User: My target is HxlR, a bacterial helix-turn-helix transcriptional activator. The site spans parts of its helices, strands and adjoining loops.

The target sequence is: MAKGKGPYVCGLDAAVDVVGGKWKPMILWALYAGGTLRFGELRRHVPGVSEKMLIQQLREMETDGIVHREVYREVPPKVEYSLTDLGQSLNRALEPLGLWGDANMERLVANQEAKAAAAVARGA

The starting design, an 82-residue minibinder, is: SLLSSEQRMQLKSALLEAVEEDDDEEELEIELDDLILELADDGADEEVVREIAREYREQARKYRAGEISKEEFKAWIRERLR

Modelled complex:
Amino acid sequence: MAKGKGPYVCGLDAAVDVVGGKWKPMILWALYAGGTLRFGELRRHVPGVSEKMLIQQLREMETDGIVHREVYREVPPKVEYSLTDLGQSLNRALEPLGLWGDANMERLVANQEAKAAAAVARGA
Amino acid sequence: SLLSSEQRMQLKSALLEAVEEDDDEEELEIELDDLILELADDGADEEVVREIAREYREQARKYRAGEISKEEFKAWIRERLR
Repeated sequence: MAKGKGPYVCGLDAAVDVVGGKWKPMILWALYAGGTLRFGELRRHVPGVSEKMLIQQLREMETDGIVHREVYREVPPKVEYSLTDLGQSLNRALEPLGLWGDANMERLVANQEAKAAAAVARGA
Repeated sequence: SLLSSEQRMQLKSALLEAVEEDDDEEELEIELDDLILELADDGADEEVVREIAREYREQARKYRAGEISKEEFKAWIRERLR
């Protein structure tokens, strides 16, 4: 579940390790935009994630100090998730990367399709 | 019975996934504790979920001890949460 952290060779290495993967950027964004969310609300903002996967991702993000989990011991219990100050700063740091993706997505897809087409022609 | 069809499916899926990933005992305990609270927060009967979790832990112990196979463990999950 939790994985070892570091040693890191540079800040980019650390940042990618913390935010990398299919789900963590989406979770980070959902909490940044939504503020404090319950698990069910968060799950609905991250389409396709299984409950086990979401629990695992949130635990890792809590361990990394970017997500805060608050459990209210009432009946029924209430569990809330929010970004820490570190989590909010990480989300802000990711915004330029998202913009780069938006600007280049069409080009990246075209390059991948051209490579795939060349591979098919060569194998045929 | 006391869990909705949706809640049973959610729990079954999570537990089957845990078996496939061969989570160790520490990982399993953390995930189960979180799962119990998250399902209870989402409306599941907490006592029922905790009872199923207790039963799951017993099966997991048997599996780690080699007393049941992975397929026997999965079959138990499917039946318990049918």

How are candidates compared?

Expert: Each is judged against the best design so far. All structures and outcomes here are computed, not measured.

User: What does E38D, in the binder's second helix, do?

Expert: The starting design has no reliable placement on the target, so E38 has no assignable partners. The candidate scores below the start. Its placement is also uncertain, so contacts cannot explain the difference.

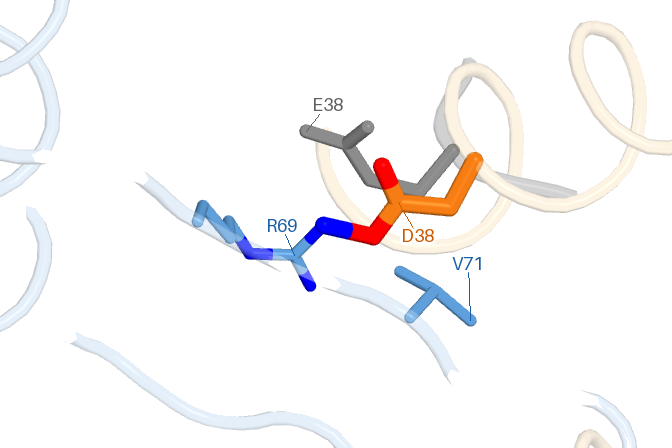
E38D near target R69 and V71, with the old binder overlaid on the new pose (old side chain gray, new orange, target residues blue). In every panel, a dashed line is a polar contact in that particular model; a bond that most other predictions lack is treated as absent in the text.

User: What about E31L, in the same helix?

Expert: E31 likewise has no assignable partners. With leucine, the modelled interaction gets far stronger, and this becomes the best design so far. The binder now has a defined position, with L31 against target K52. Leucine probably offers a nonpolar surface to the hydrocarbon stem of that lysine.

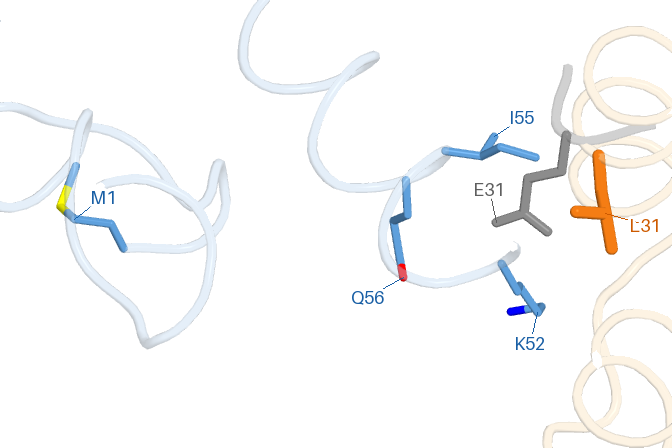
E31L with target M1, K52, I55 and Q56.

User: Keeping L31, what happens with A14L in the first helix?

Expert: A14 only grazes target E51 and K52. The swap is expected to hurt. Leucine rests against both, but binder E6 loses its salt bridge to target R43, and binder D41 its packing on target R38. The added bulk may nudge the binder out of position.

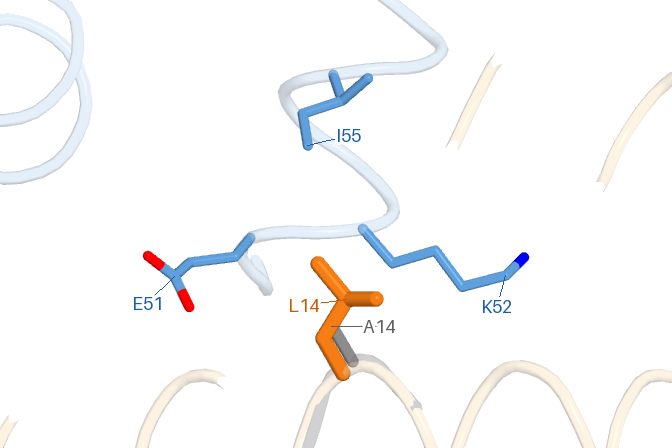
A14L beside target E51, K52 and I55.

User: And Q10K+L37W?

Expert: Q10, in the first helix, lies against target E51, while L37, in the second, meets target V71 and P77. The pair is far inferior by the score, and the binder can no longer be placed reliably. Tryptophan may be too large for that nonpolar patch, but neither swap can be blamed separately.

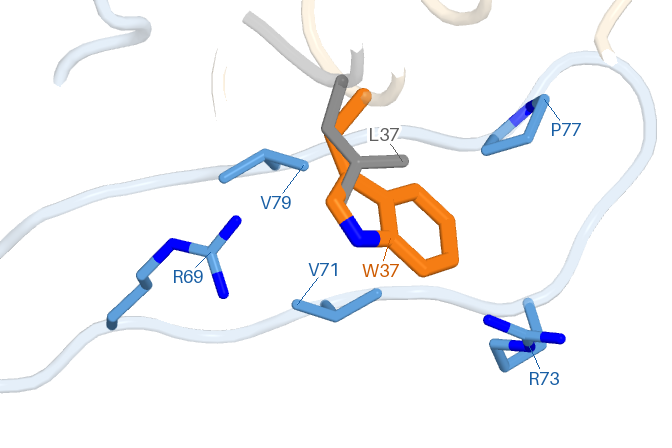
L37W among target R69, V71, R73, P77 and V79.

User: How does E17N fare?

Expert: E17, in the first helix, hydrogen-bonds to target S50 and leans on K52. The modelled interaction gets far weaker, and no dependable pose remains. Asparagine is shorter and neutral, so it may miss S50 while giving up the attraction to the lysine.

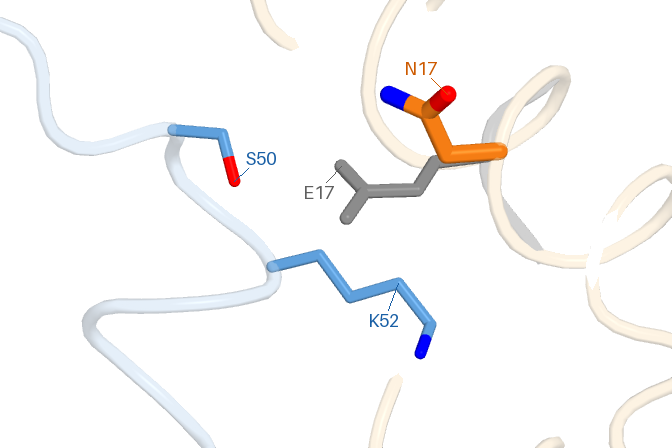
E17N overlaid on the earlier design's pose, with target S50 and K52.

User: One helical turn along, what does E21W do?

Expert: E21 forms a salt bridge with target K52. This candidate scores below the best design so far. Tryptophan finds no lasting partner, so a charge pair seems to be surrendered for nothing.

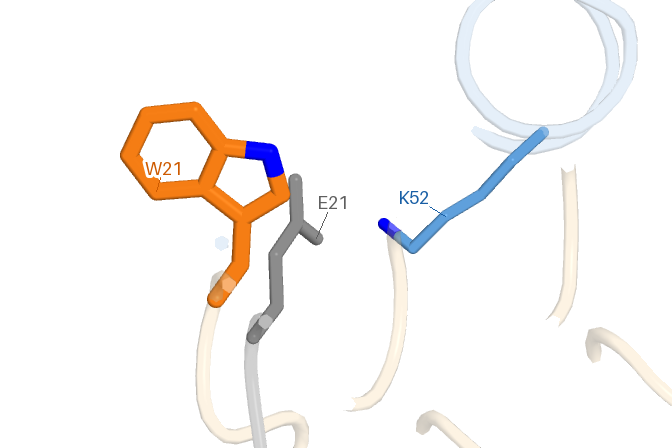
E21W with target K52.

User: What about E46D, in the third helix?

Expert: E46 just brushes target P77. Shortening it is expected to hurt. Aspartate makes no consistent contact, though losing so faint a touch hardly explains the result.

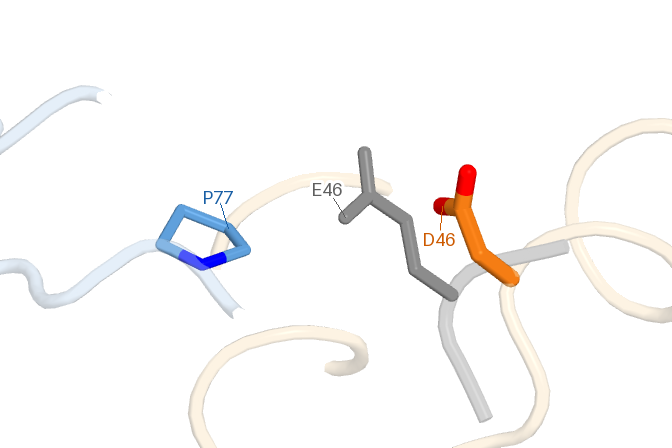
E46D near target P77.

User: And E46Y?

Expert: This replaces the same glutamate at the edge of target P77. The candidate scores far below the best design so far and has no trustworthy placement. Glutamate outperforms both a smaller and a larger residue, for reasons the contacts do not reveal.

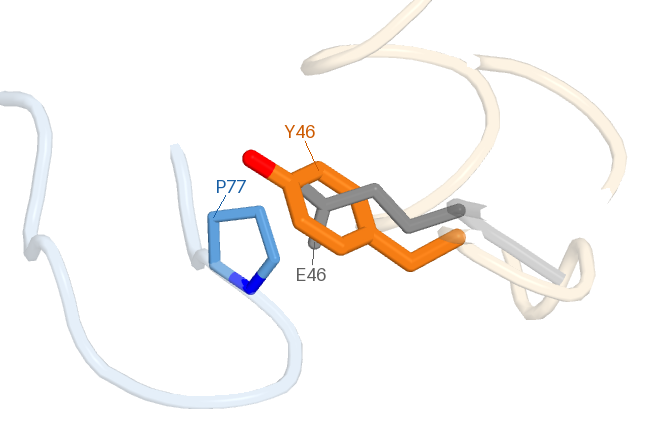
E46Y near target P77.

User: What does D41L do in the second helix?

Expert: D41 lies against target R38 and K78 and forms a salt bridge with R38. Leucine makes the modelled interaction far weaker, leaving the pose unresolved. A purely nonpolar side chain probably suits these charged neighbours poorly.

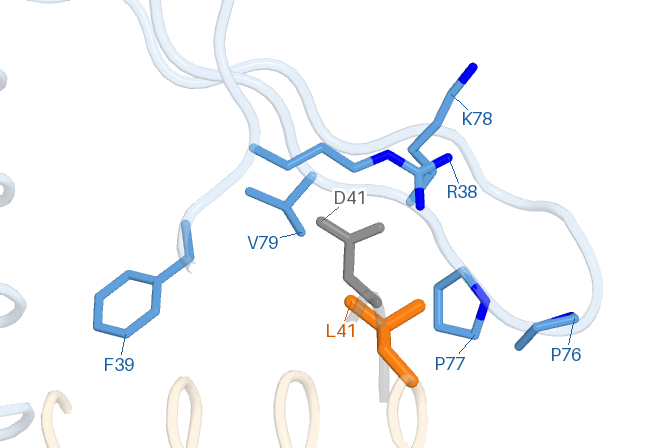
D41L among target R38, F39 and P76 through V79.

User: Next door, how does A40G compare?

Expert: A40 sits against target P77. Glycine is inferior by the score. It only skims target P76 and P77, so the missing methyl group likely costs packing, and glycine may also loosen the helix.

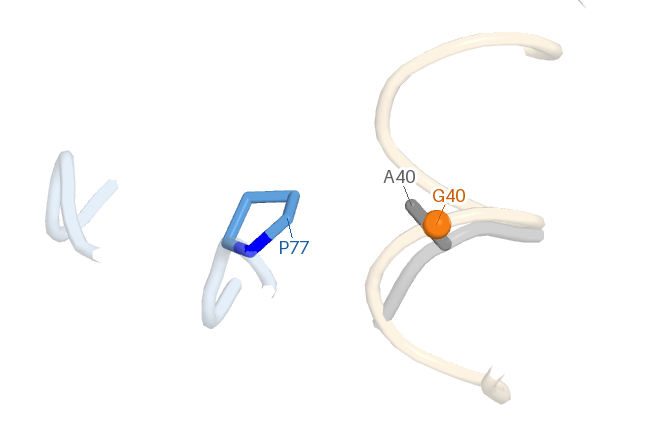
A40G beside target P77.

User: What about D41Q?

Expert: Again the swap removes the aspartate that pairs with target R38 and touches K78. The score is about level, and D41 stays. Glutamine meets target P77 and K78 and hydrogen-bonds to the backbone of V79. Binder L37 gains contact with target V79, but binder E38 loses it, and the salt bridges from binder E6 and E38 to target R43 and R69, respectively, disappear. Gains and losses appear to cancel.

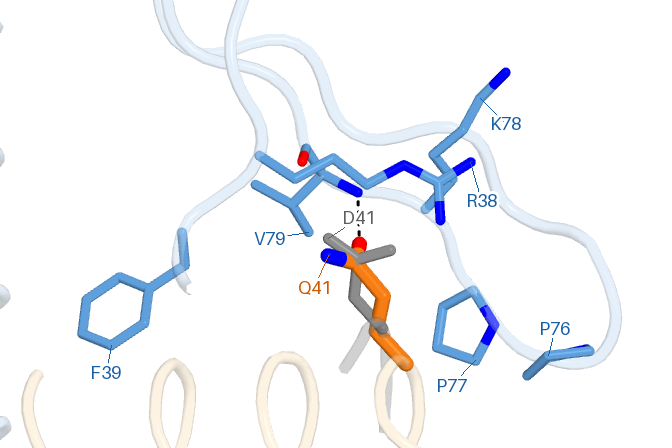
D41Q among target R38, F39 and P76 through V79.

User: And L16Q, in the first helix?

Expert: L16 has no regular partner on the target. The modelled interaction is essentially unchanged, and the swap is not kept. Glutamine has no partner either, which suggests this position lies outside the interface.

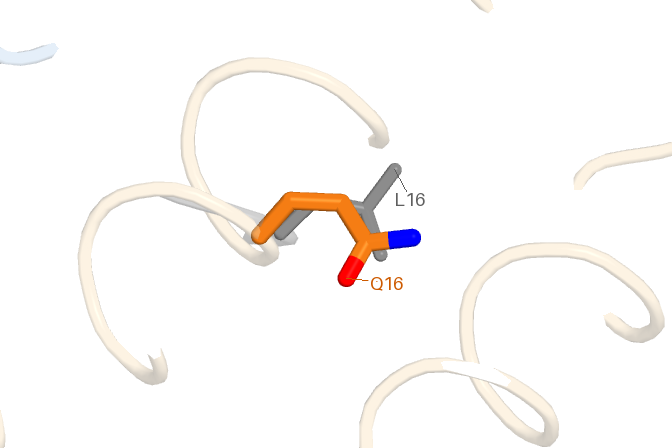
L16Q, with no target residue close enough to draw.

User: How does E17I+I30K do?

Expert: E17 contacts target S50 and K52, and I30, in the second helix, rests on target R59. Together the swaps are expected to hurt. I17 still touches K52 and K30 still touches R59, but the hydrogen bond to S50 is gone. That loss, or a positive charge beside arginine, could be responsible.

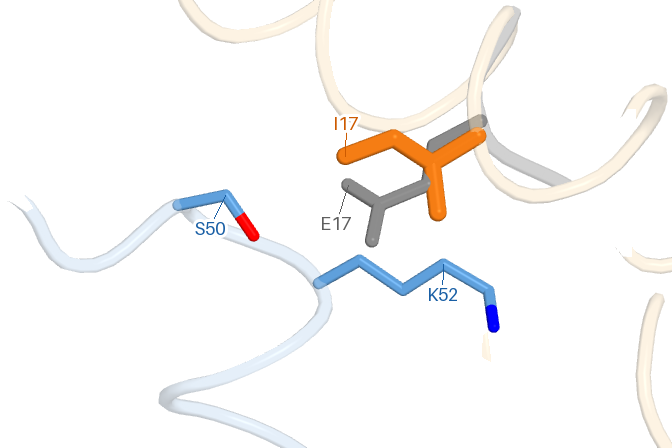
E17I with target S50 and K52.

User: What about E17Y alone?

Expert: It replaces the same glutamate, hydrogen-bonded to target S50 beside K52. The candidate is far inferior by the score, with no settled pose. Taken together, the swaps here suggest that glutamate's reach and charge are hard to replace.

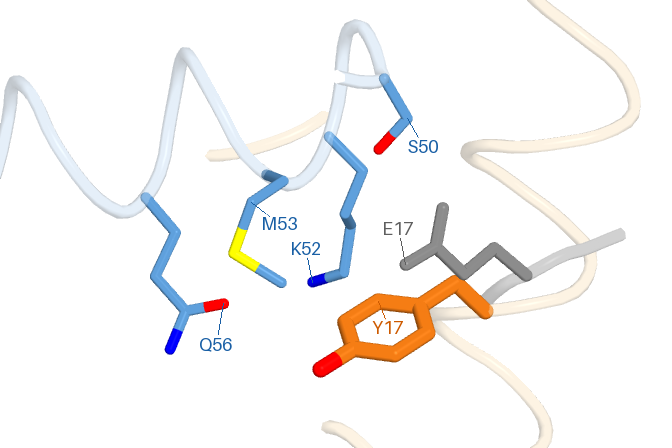
E17Y with target S50, K52, M53 and Q56.

User: What happens with Q10N+L39H?

Expert: Q10 touches target E51, while L39, in the second helix, makes no stable contact. The modelled interaction gets stronger, and both swaps join L31 in the best design so far. Both new residues lie against target E51. Binder H39 hydrogen-bonds to it, and N10 to target R43, although binder E6 loses its salt bridge there. The new hydrogen bonds plausibly outweigh that loss, but the credit cannot be divided between the swaps.

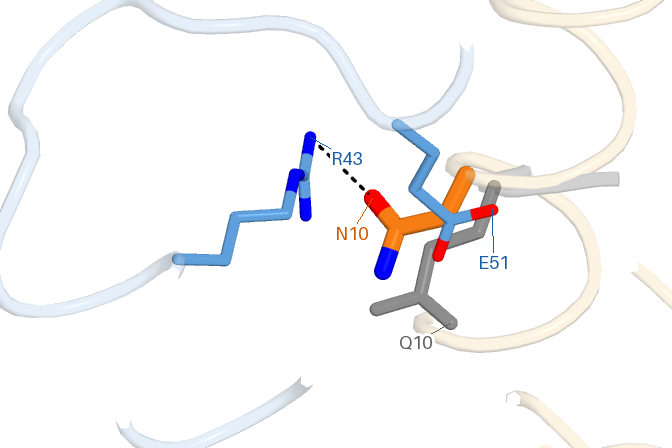
Q10N with target R43 and E51.

User: On that background, what does D41S do?

Expert: Here D41 forms a salt bridge with target R38, touches K78 and V79, and hydrogen-bonds to the V79 backbone. Serine is expected to help and is carried forward. It keeps the K78 and V79 contacts and trades the salt bridge for a hydrogen bond from its own backbone to R38. Binder E6 regains target R43, binder I30 meets target R59, and binder D42 hydrogen-bonds to the backbone of target G40. Given leucine and glutamine earlier, polarity seems to matter more than charge, and a small side chain may let its neighbours settle closer.

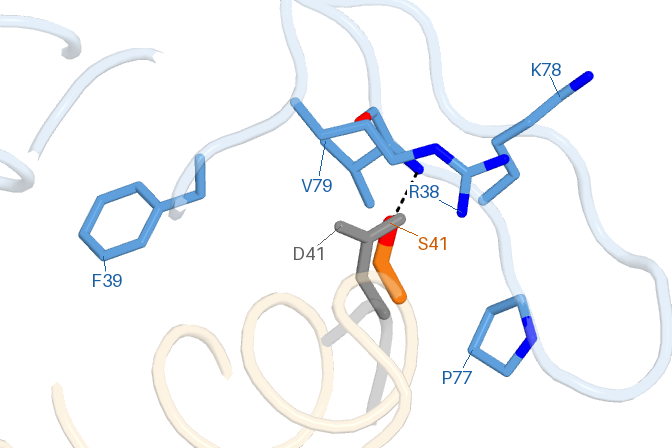
D41S among target R38, F39, P77, K78 and V79.

User: And L35F, in the second helix?

Expert: L35 nestles against target E51 and I55. The candidate scores far below the best design so far. Phenylalanine keeps E51 but loses I55. Binder E6 and L37 also part from target R43 and V79, respectively, and binder S41 bonds to target R38 through its side chain instead of its backbone. The rigid ring probably fits poorly and shifts the interface.

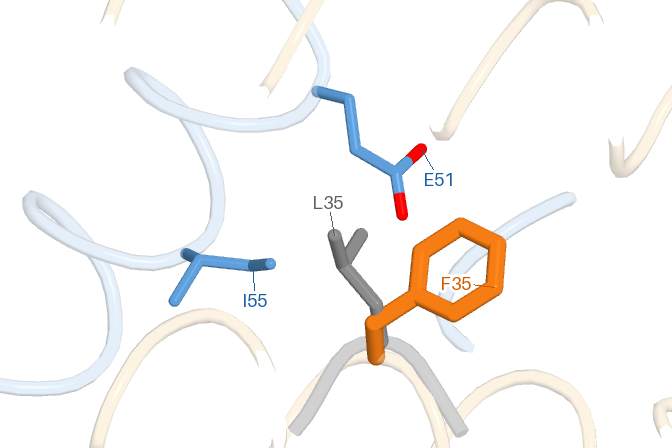
L35F beside target E51 and I55.

User: Which design is best overall?

Expert: The one carrying Q10N+E31L+L39H+D41S. It scores far above the start and has a confidently predicted interface.

Its sequence is: SLLSSEQRMNLKSALLEAVEEDDDEEELEILLDDLILEHASDGADEEVVREIAREYREQARKYRAGEISKEEFKAWIRERLR

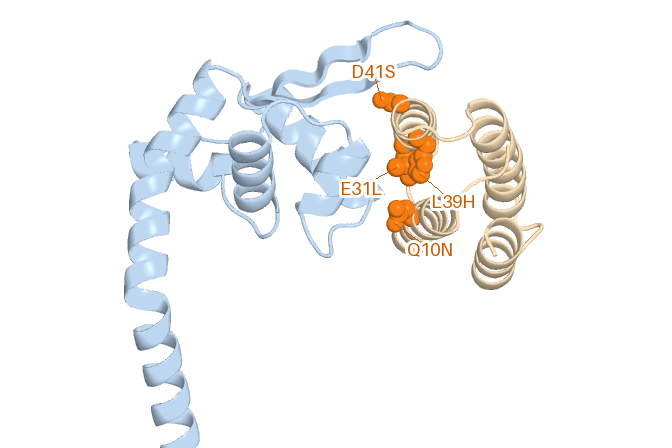
The whole final complex, with the target pale blue, the binder pale orange and side chains that differ from the start as orange spheres.

User: What does this target want from a binder?

Expert: The predictions favor acidic side chains facing its basic ones. Binder E21 and D23 pair with target K52, binder E6 with target R43, binder D34 with target R59 and R69, and binder E38 with R69 too. Binder E17 adds a hydrogen bond to target S50.

They also favor moderately sized nonpolar residues along the second helix: L31 on target K52, L35 on target I55, L37 on target V71, P77 and V79, and A40 on target P77. Polar residues complete the interface, with binder N10 and H39 together around target E51, and a small serine at binder position 41 reaching the target backbone.

The predictions argue against extra bulk at binder positions 14 and 35, glutamate at 31, glycine at 40, leucine at 41, and replacing the glutamates at 17, 21 or 46.